User: The target is a DUF2237 domain-containing protein from Bdelloidea.

Target sequence: MTINGGFVLNGNQSFQNLYGTSLEMCSNSPLTGYFRNGYCATCPDDYGLHTICAQMTQEFLDYTSSQGNDLTTAHPPVFPGLKEGDKWCLCASRWFEAFQVGKAPNIFARATNSANLQQDQINSLLSKAIDMMQH

Starting minibinder: QSRIERELERQAIQRAFERPLEILKAQGYNVNNKTVRQYARADAEEGFAMNEKARREVRELAEALQ

Co-folded model of the target and the binder:
């Protein structure tokens, strides 16, 4: 059985983070990820590309809500509602939307999936990274 | 938007929203609630709408099937 459209694999196997190492967990409190397993893993059916591990700011939550993306209202059990300080696997397009106007939150590069990103997008994300590369 | 394109889009969104619910159900969550399913569908619809590559692929396939 597979969880990401191929074969059930151990943890974050098959995905690399922005530093080119194995994808690390984003958050288990709140429990995030398209698969609700704490990882910013993805699959072909994840059209939202929930791959960006970001730490919420009130500025981003307000801005993205103004753009139609309300992340503060809870929908248990599938979505907990987010507050400042929470880590979440964001829809990539929503992160870049906020980045264009200078309101994107900082990201954890080790927990951000490099899948489906162009190099200029990776460079933009790394400009907001708050975690250090682990060789 | 053609009838074929609308149907292909609907099928894509259906797959996208059902997959996370199946995972949550396997973890023991009750996912049969109408509100839960409505949220999951809305999230999948938004994801598809914002994914230009996915939208283009559906349009191209629909054109090929006309």

Reply: All structures and binding changes discussed here are computed predictions, not laboratory measurements.

User: Does the binder's Tyr39Trp plus Glu46Asp variant retain less affinity than the starting design?

Reply: Yes, it is predicted to retain far less. On binder helix 2, Tyr39 rests against target His75, Val78 and Phe79, while Glu46 forms a salt bridge with target Arg94. The variant has no reliable placement, and neither mutation can be blamed individually. The starting design remains the baseline.

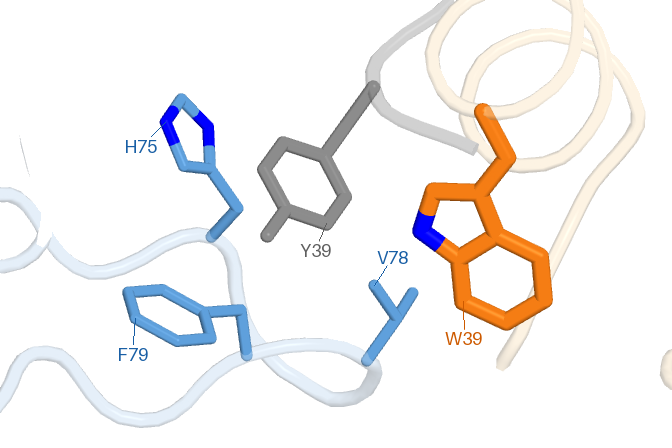
Tyr39Trp is overlaid on the earlier pose, with the old side chain gray, the new one orange, and target His75, Val78 and Phe79 blue. Dashes in these pictures mark polar contacts in a single prediction; only those that persist from model to model count as bonds in the text.

User: Can you tell me whether Ala16Glu damages the interface?

Reply: Yes, predicted binding suffers greatly. Ala16, on helix 1, touches target Tyr47 and hydrogen-bonds through its backbone to target Tyr34. Glutamate leaves the docking uncertain, perhaps because this spot cannot accommodate a larger, charged side chain.

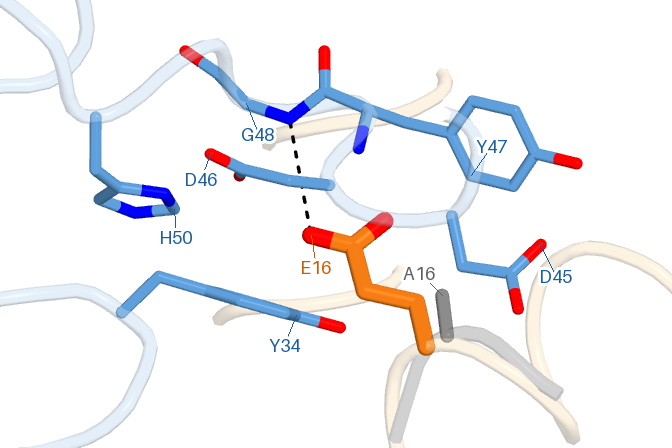
Ala16Glu is shown with target Tyr34, Asp45, Asp46 and Tyr47.

User: Before I put Tyr39Arg on the order sheet, does it hurt binding?

Reply: Yes, binding is expected to suffer. Arginine hydrogen-bonds to target His75 and still meets Phe79, but loses tyrosine's contact with Val78. An aromatic ring probably suits this largely nonpolar target loop better.

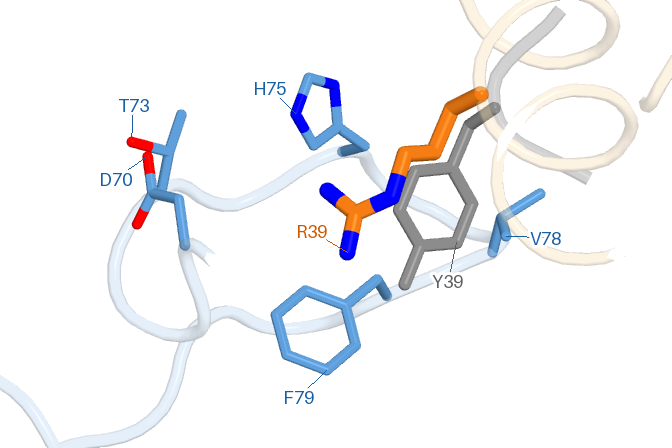
Tyr39Arg is shown with target His75, Val78 and Phe79.

User: Does Met50Arg retain less affinity than the baseline?

Reply: No, it is predicted to hold far more, and becomes the baseline. Met50, on helix 2, lies against target Ser93 and Arg94. Arginine keeps touching Arg94, hydrogen-bonds to Ser93 and forms a salt bridge with target Glu97. These gains apparently outweigh the nearby positive charge of Arg94, and the contacts that binder Leu24 and Val36 lose with target Arg36 and Val78, respectively.

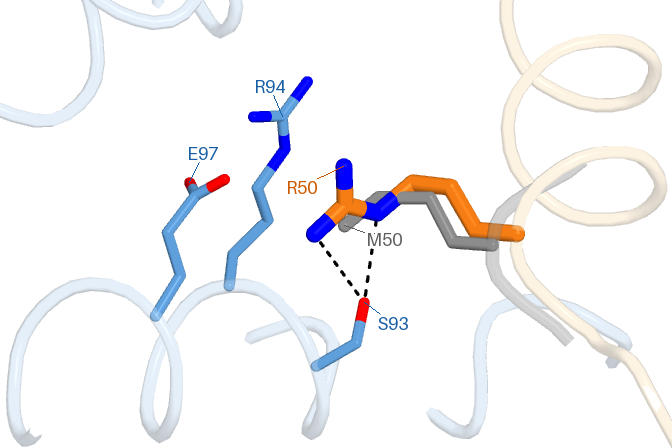
Met50Arg is shown with target Ser93, Arg94 and Glu97.

User: Would Asn32Glu damage the interface?

Reply: Yes, modelled binding suffers. Neither side chain at this loop position touches the target consistently. Elsewhere, some contacts appear, but binder Arg15 loses its salt bridge to target Asp45, and binder Ala16 its hydrogen bond to target Tyr34. The effect may be indirect.

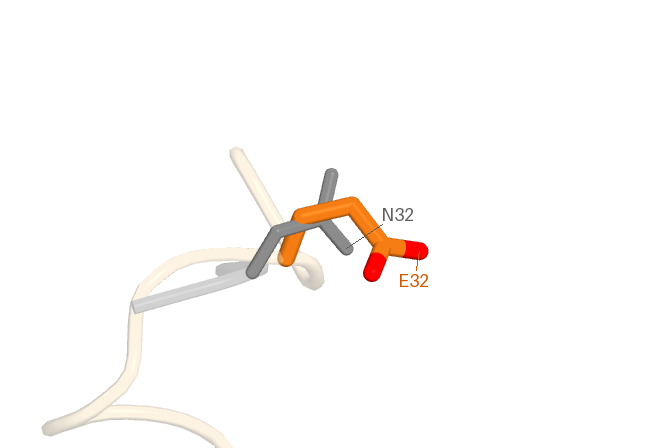
Asn32Glu is shown with no target residue close enough to draw.

User: Before I order Arg10Glu with Asp43Val, do they hurt binding?

Reply: Yes, predicted binding suffers severely. Neither Arg10 on helix 1 nor Asp43 on helix 2 has a lasting target contact in the baseline, yet the variant cannot be placed reliably. The contacts do not explain this.

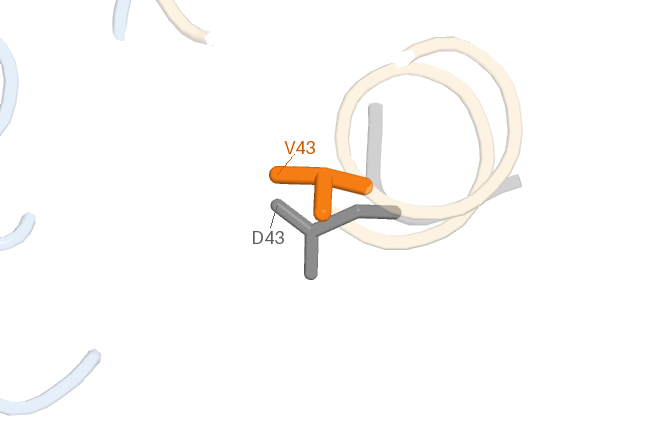
Asp43Val is overlaid on the earlier pose, with no target residue close enough to draw.

User: Does the design with Ile23Leu and Tyr29Ser retain less affinity?

Reply: Yes, it is predicted to retain less. Position 23 on helix 1 still touches target Phe35, and loop position 29 still touches target Pro77. Binder Gln27 loses its hydrogen bond to the backbone of target Arg36, while binder Leu24 regains contact with that residue. Serine offers less packing surface than tyrosine, but either mutation could be responsible.

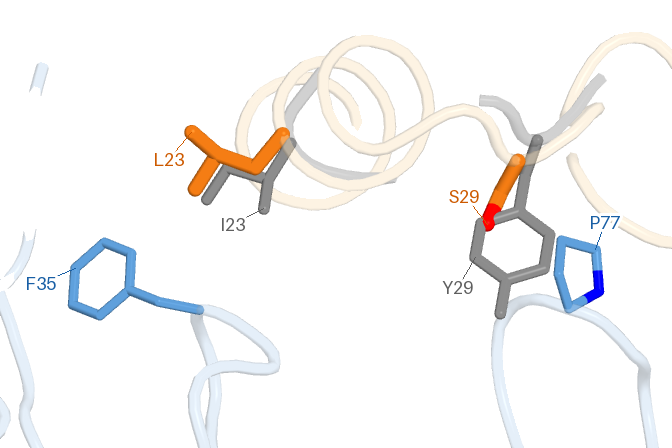
Ile23Leu and Tyr29Ser are shown with target Phe35 and Pro77.

User: Can you tell me whether Val36Thr with Tyr39Trp damages the interface?

Reply: No, binding is expected to hold about level, so the baseline stays. On helix 2, Thr36 keeps valine's contact with target Pro77, reaches Val78 and hydrogen-bonds to the backbone of Pro76. Trp39 covers the same target residues as tyrosine. The added contacts bring no net predicted gain.

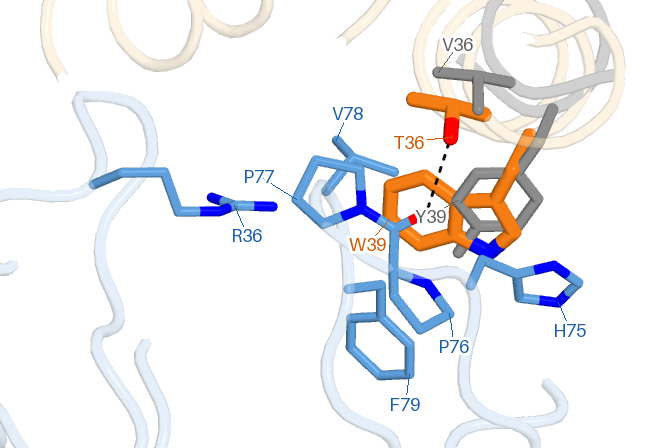
Val36Thr and Tyr39Trp are shown with target Arg36 and His75 through Phe79.

User: Before I order Leu24Val, does it hurt binding?

Reply: Yes, computed binding suffers. Leu24, on helix 1, touches target Val78, and valine touches both Val78 and Pro77, so the contacts offer no clear reason. Valine branches near the backbone and may support the helix less well.

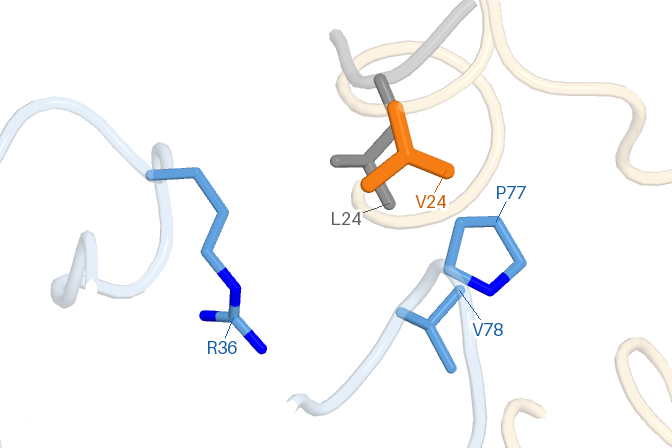
Leu24Val is shown with target Arg36, Pro77 and Val78.

User: Does Pro20Ala with Tyr39Trp retain less affinity than the baseline?

Reply: No, it is predicted to hold more, and both mutations join Met50Arg in the baseline. Pro20, on helix 1, rests against target Tyr34, which alanine only grazes, while Trp39 keeps tyrosine's partners. Binder Arg19, Ile23 and Tyr29 gain packing against target Asp45, Tyr34 and Arg36, respectively, though the binder's Arg15 salt bridge and Ala16 hydrogen bond disappear. Removing proline may relax the helix, and tryptophan offers a broader ring, but neither earns the credit alone.

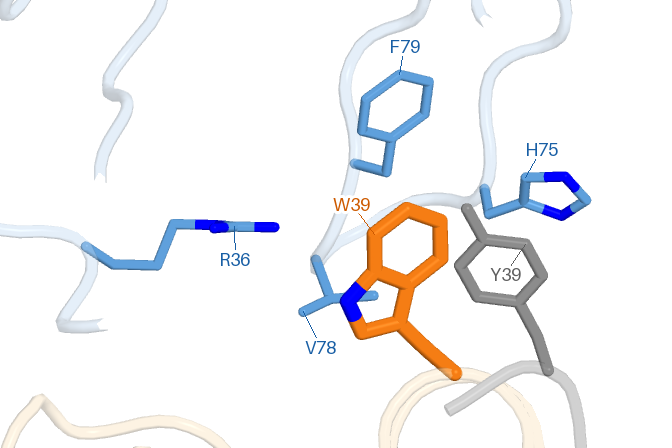
Tyr39Trp is shown with target Arg36, His75, Val78 and Phe79.

User: Would Tyr29Gln damage the interface?

Reply: Yes, predicted binding suffers greatly. Binder Tyr29 now spans target Arg36, Pro77 and Val78. Glutamine keeps only Pro77, adding a hydrogen bond to its backbone. That apparently cannot replace a ring bridging separate target loops.

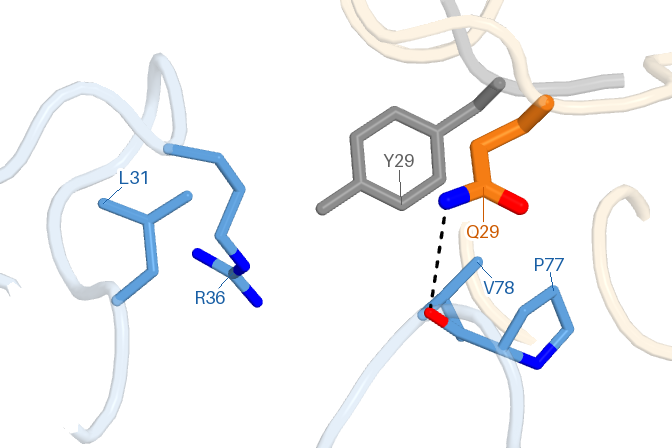
Tyr29Gln is shown with target Leu31, Arg36, Pro77 and Val78.

User: Before Asn33Asp goes on the order sheet, does it hurt binding?

Reply: No, it is predicted to be essentially neutral, and the baseline stays. Either side chain at this loop position only brushes target Pro77, which may be why the added charge matters little.

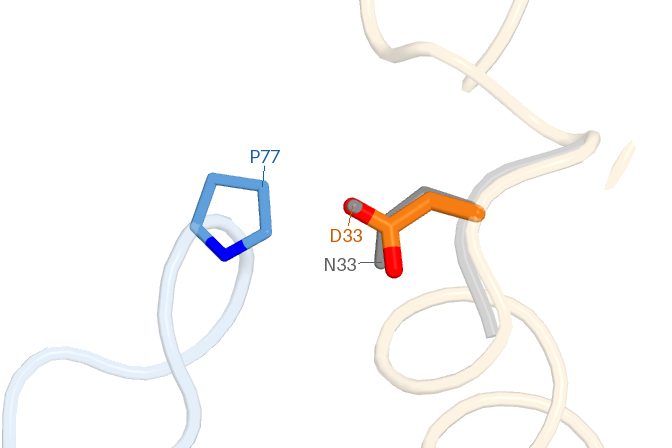
Asn33Asp is shown with target Pro77.

User: Does Asp43Val alone retain less affinity?

Reply: Yes, it is predicted to retain far less. In this baseline, binder Asp43 hydrogen-bonds to target His50, despite the like charge of target Asp46 nearby. Valine's side chain cannot make that bond, and no dependable docking emerges. The bond may be only part of the story, since the earlier design containing Asp43Val also fares badly, with no such bond to lose.

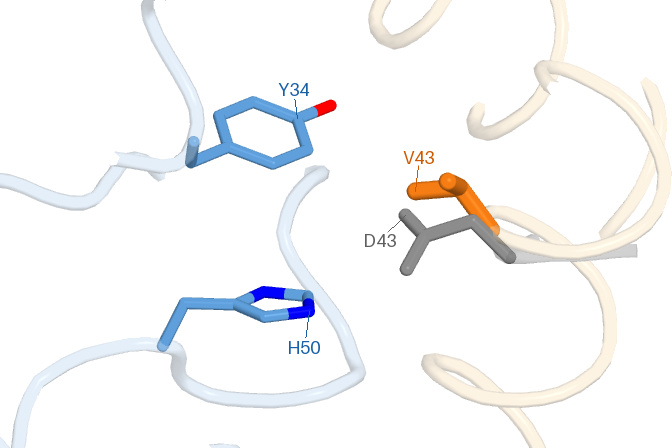
Asp43Val is overlaid on the earlier pose with target Tyr34 and His50.

User: Can you tell me whether Glu46Asp damages the interface?

Reply: No, modelled binding holds about level, leaving the baseline unchanged. The shorter acid preserves the salt bridge with target Arg94. This design contains both Tyr39Trp and Glu46Asp, the pair that fares so poorly in the starting binder, so their effect appears to depend on the surrounding sequence.

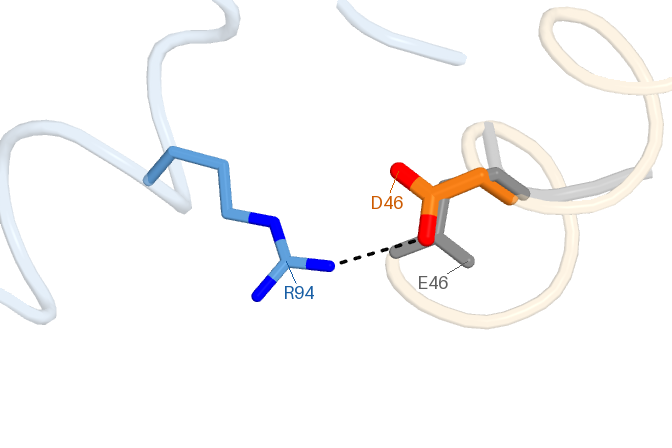
Glu46Asp is shown with target Arg94.

User: Before I order Arg19Phe, does it hurt binding?

Reply: No, the prediction is essentially neutral, and the mutation is not kept. Arg19, on helix 1, forms a salt bridge with target Asp45. Phenylalanine instead lies against target Tyr34, Cys43 and Asp45. This may offset losing the bridge, along with the contacts of binder Ala12 and Ile23 with target Tyr47 and Tyr34, respectively.

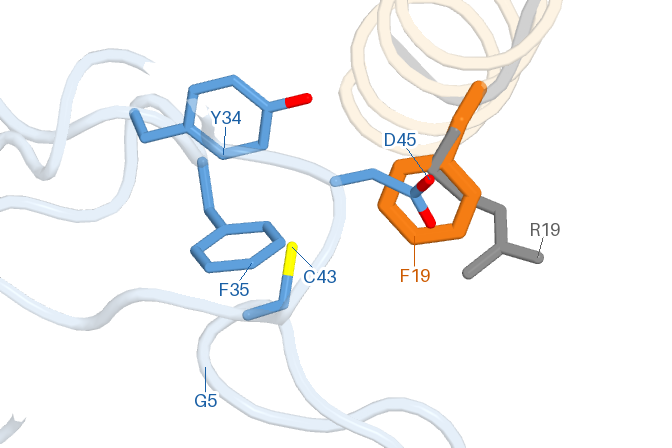
Arg19Phe is shown with target Tyr34, Phe35, Cys43 and Asp45.

User: Does Val36Ile retain less affinity than the baseline?

Reply: No, it is predicted to retain about the same, so the baseline stands. Isoleucine keeps valine's contact with target Pro77 and extends to Val78, but the extra bulk seems to add little.

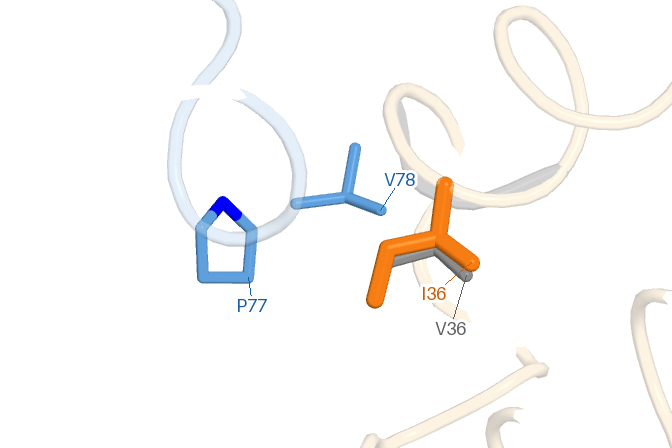
Val36Ile is shown with target Pro77 and Val78.

User: Which design is best overall?

Reply: The one carrying Pro20Ala, Tyr39Trp and Met50Arg. Its predicted binding is far better than the starting design's, and its interface is modelled with confidence.

Final sequence: QSRIERELERQAIQRAFERALEILKAQGYNVNNKTVRQWARADAEEGFARNEKARREVRELAEALQ

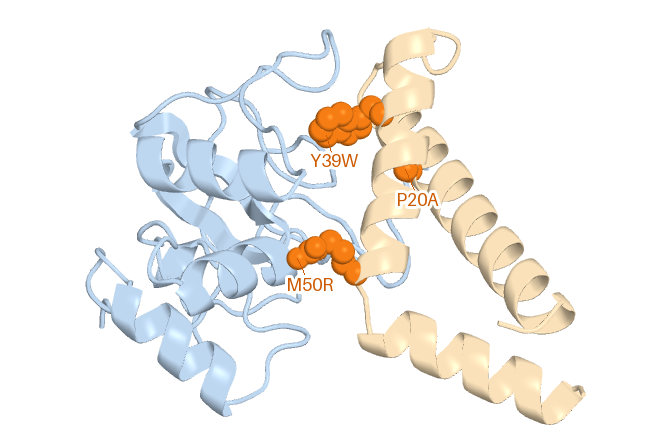
The whole final complex shows the target in pale blue and the binder in pale orange, with Pro20Ala, Tyr39Trp and Met50Arg as orange spheres.

User: What does this target want from a binder?

Reply: The predictions most clearly favor arginine at binder position 50, reaching target Ser93 and Glu97. They also favor aromatic rings at binder positions 29 and 39, against the target loop from His75 to Phe79, with Trp39 doing best alongside Ala20. Binder Leu24 and Ile23 add nonpolar contact with target Val78 and Phe35, respectively, and binder Asp43 bonds to target His50. Target Tyr47 is met by the binder's Ala12, Ala16, Phe48, Asn51 and Ala54, of which only Ala16 is varied here.

In the final binder, the predictions tolerate either acid at 46, arginine or phenylalanine at 19, valine or isoleucine at 36, and asparagine or aspartate at 33. They disfavor glutamate at 16 or 32, valine at 24 or 43, glutamine at 29 and arginine at 39. Against the target's nonpolar loop, they favor keeping broad aromatic packing over trading it for a hydrogen bond.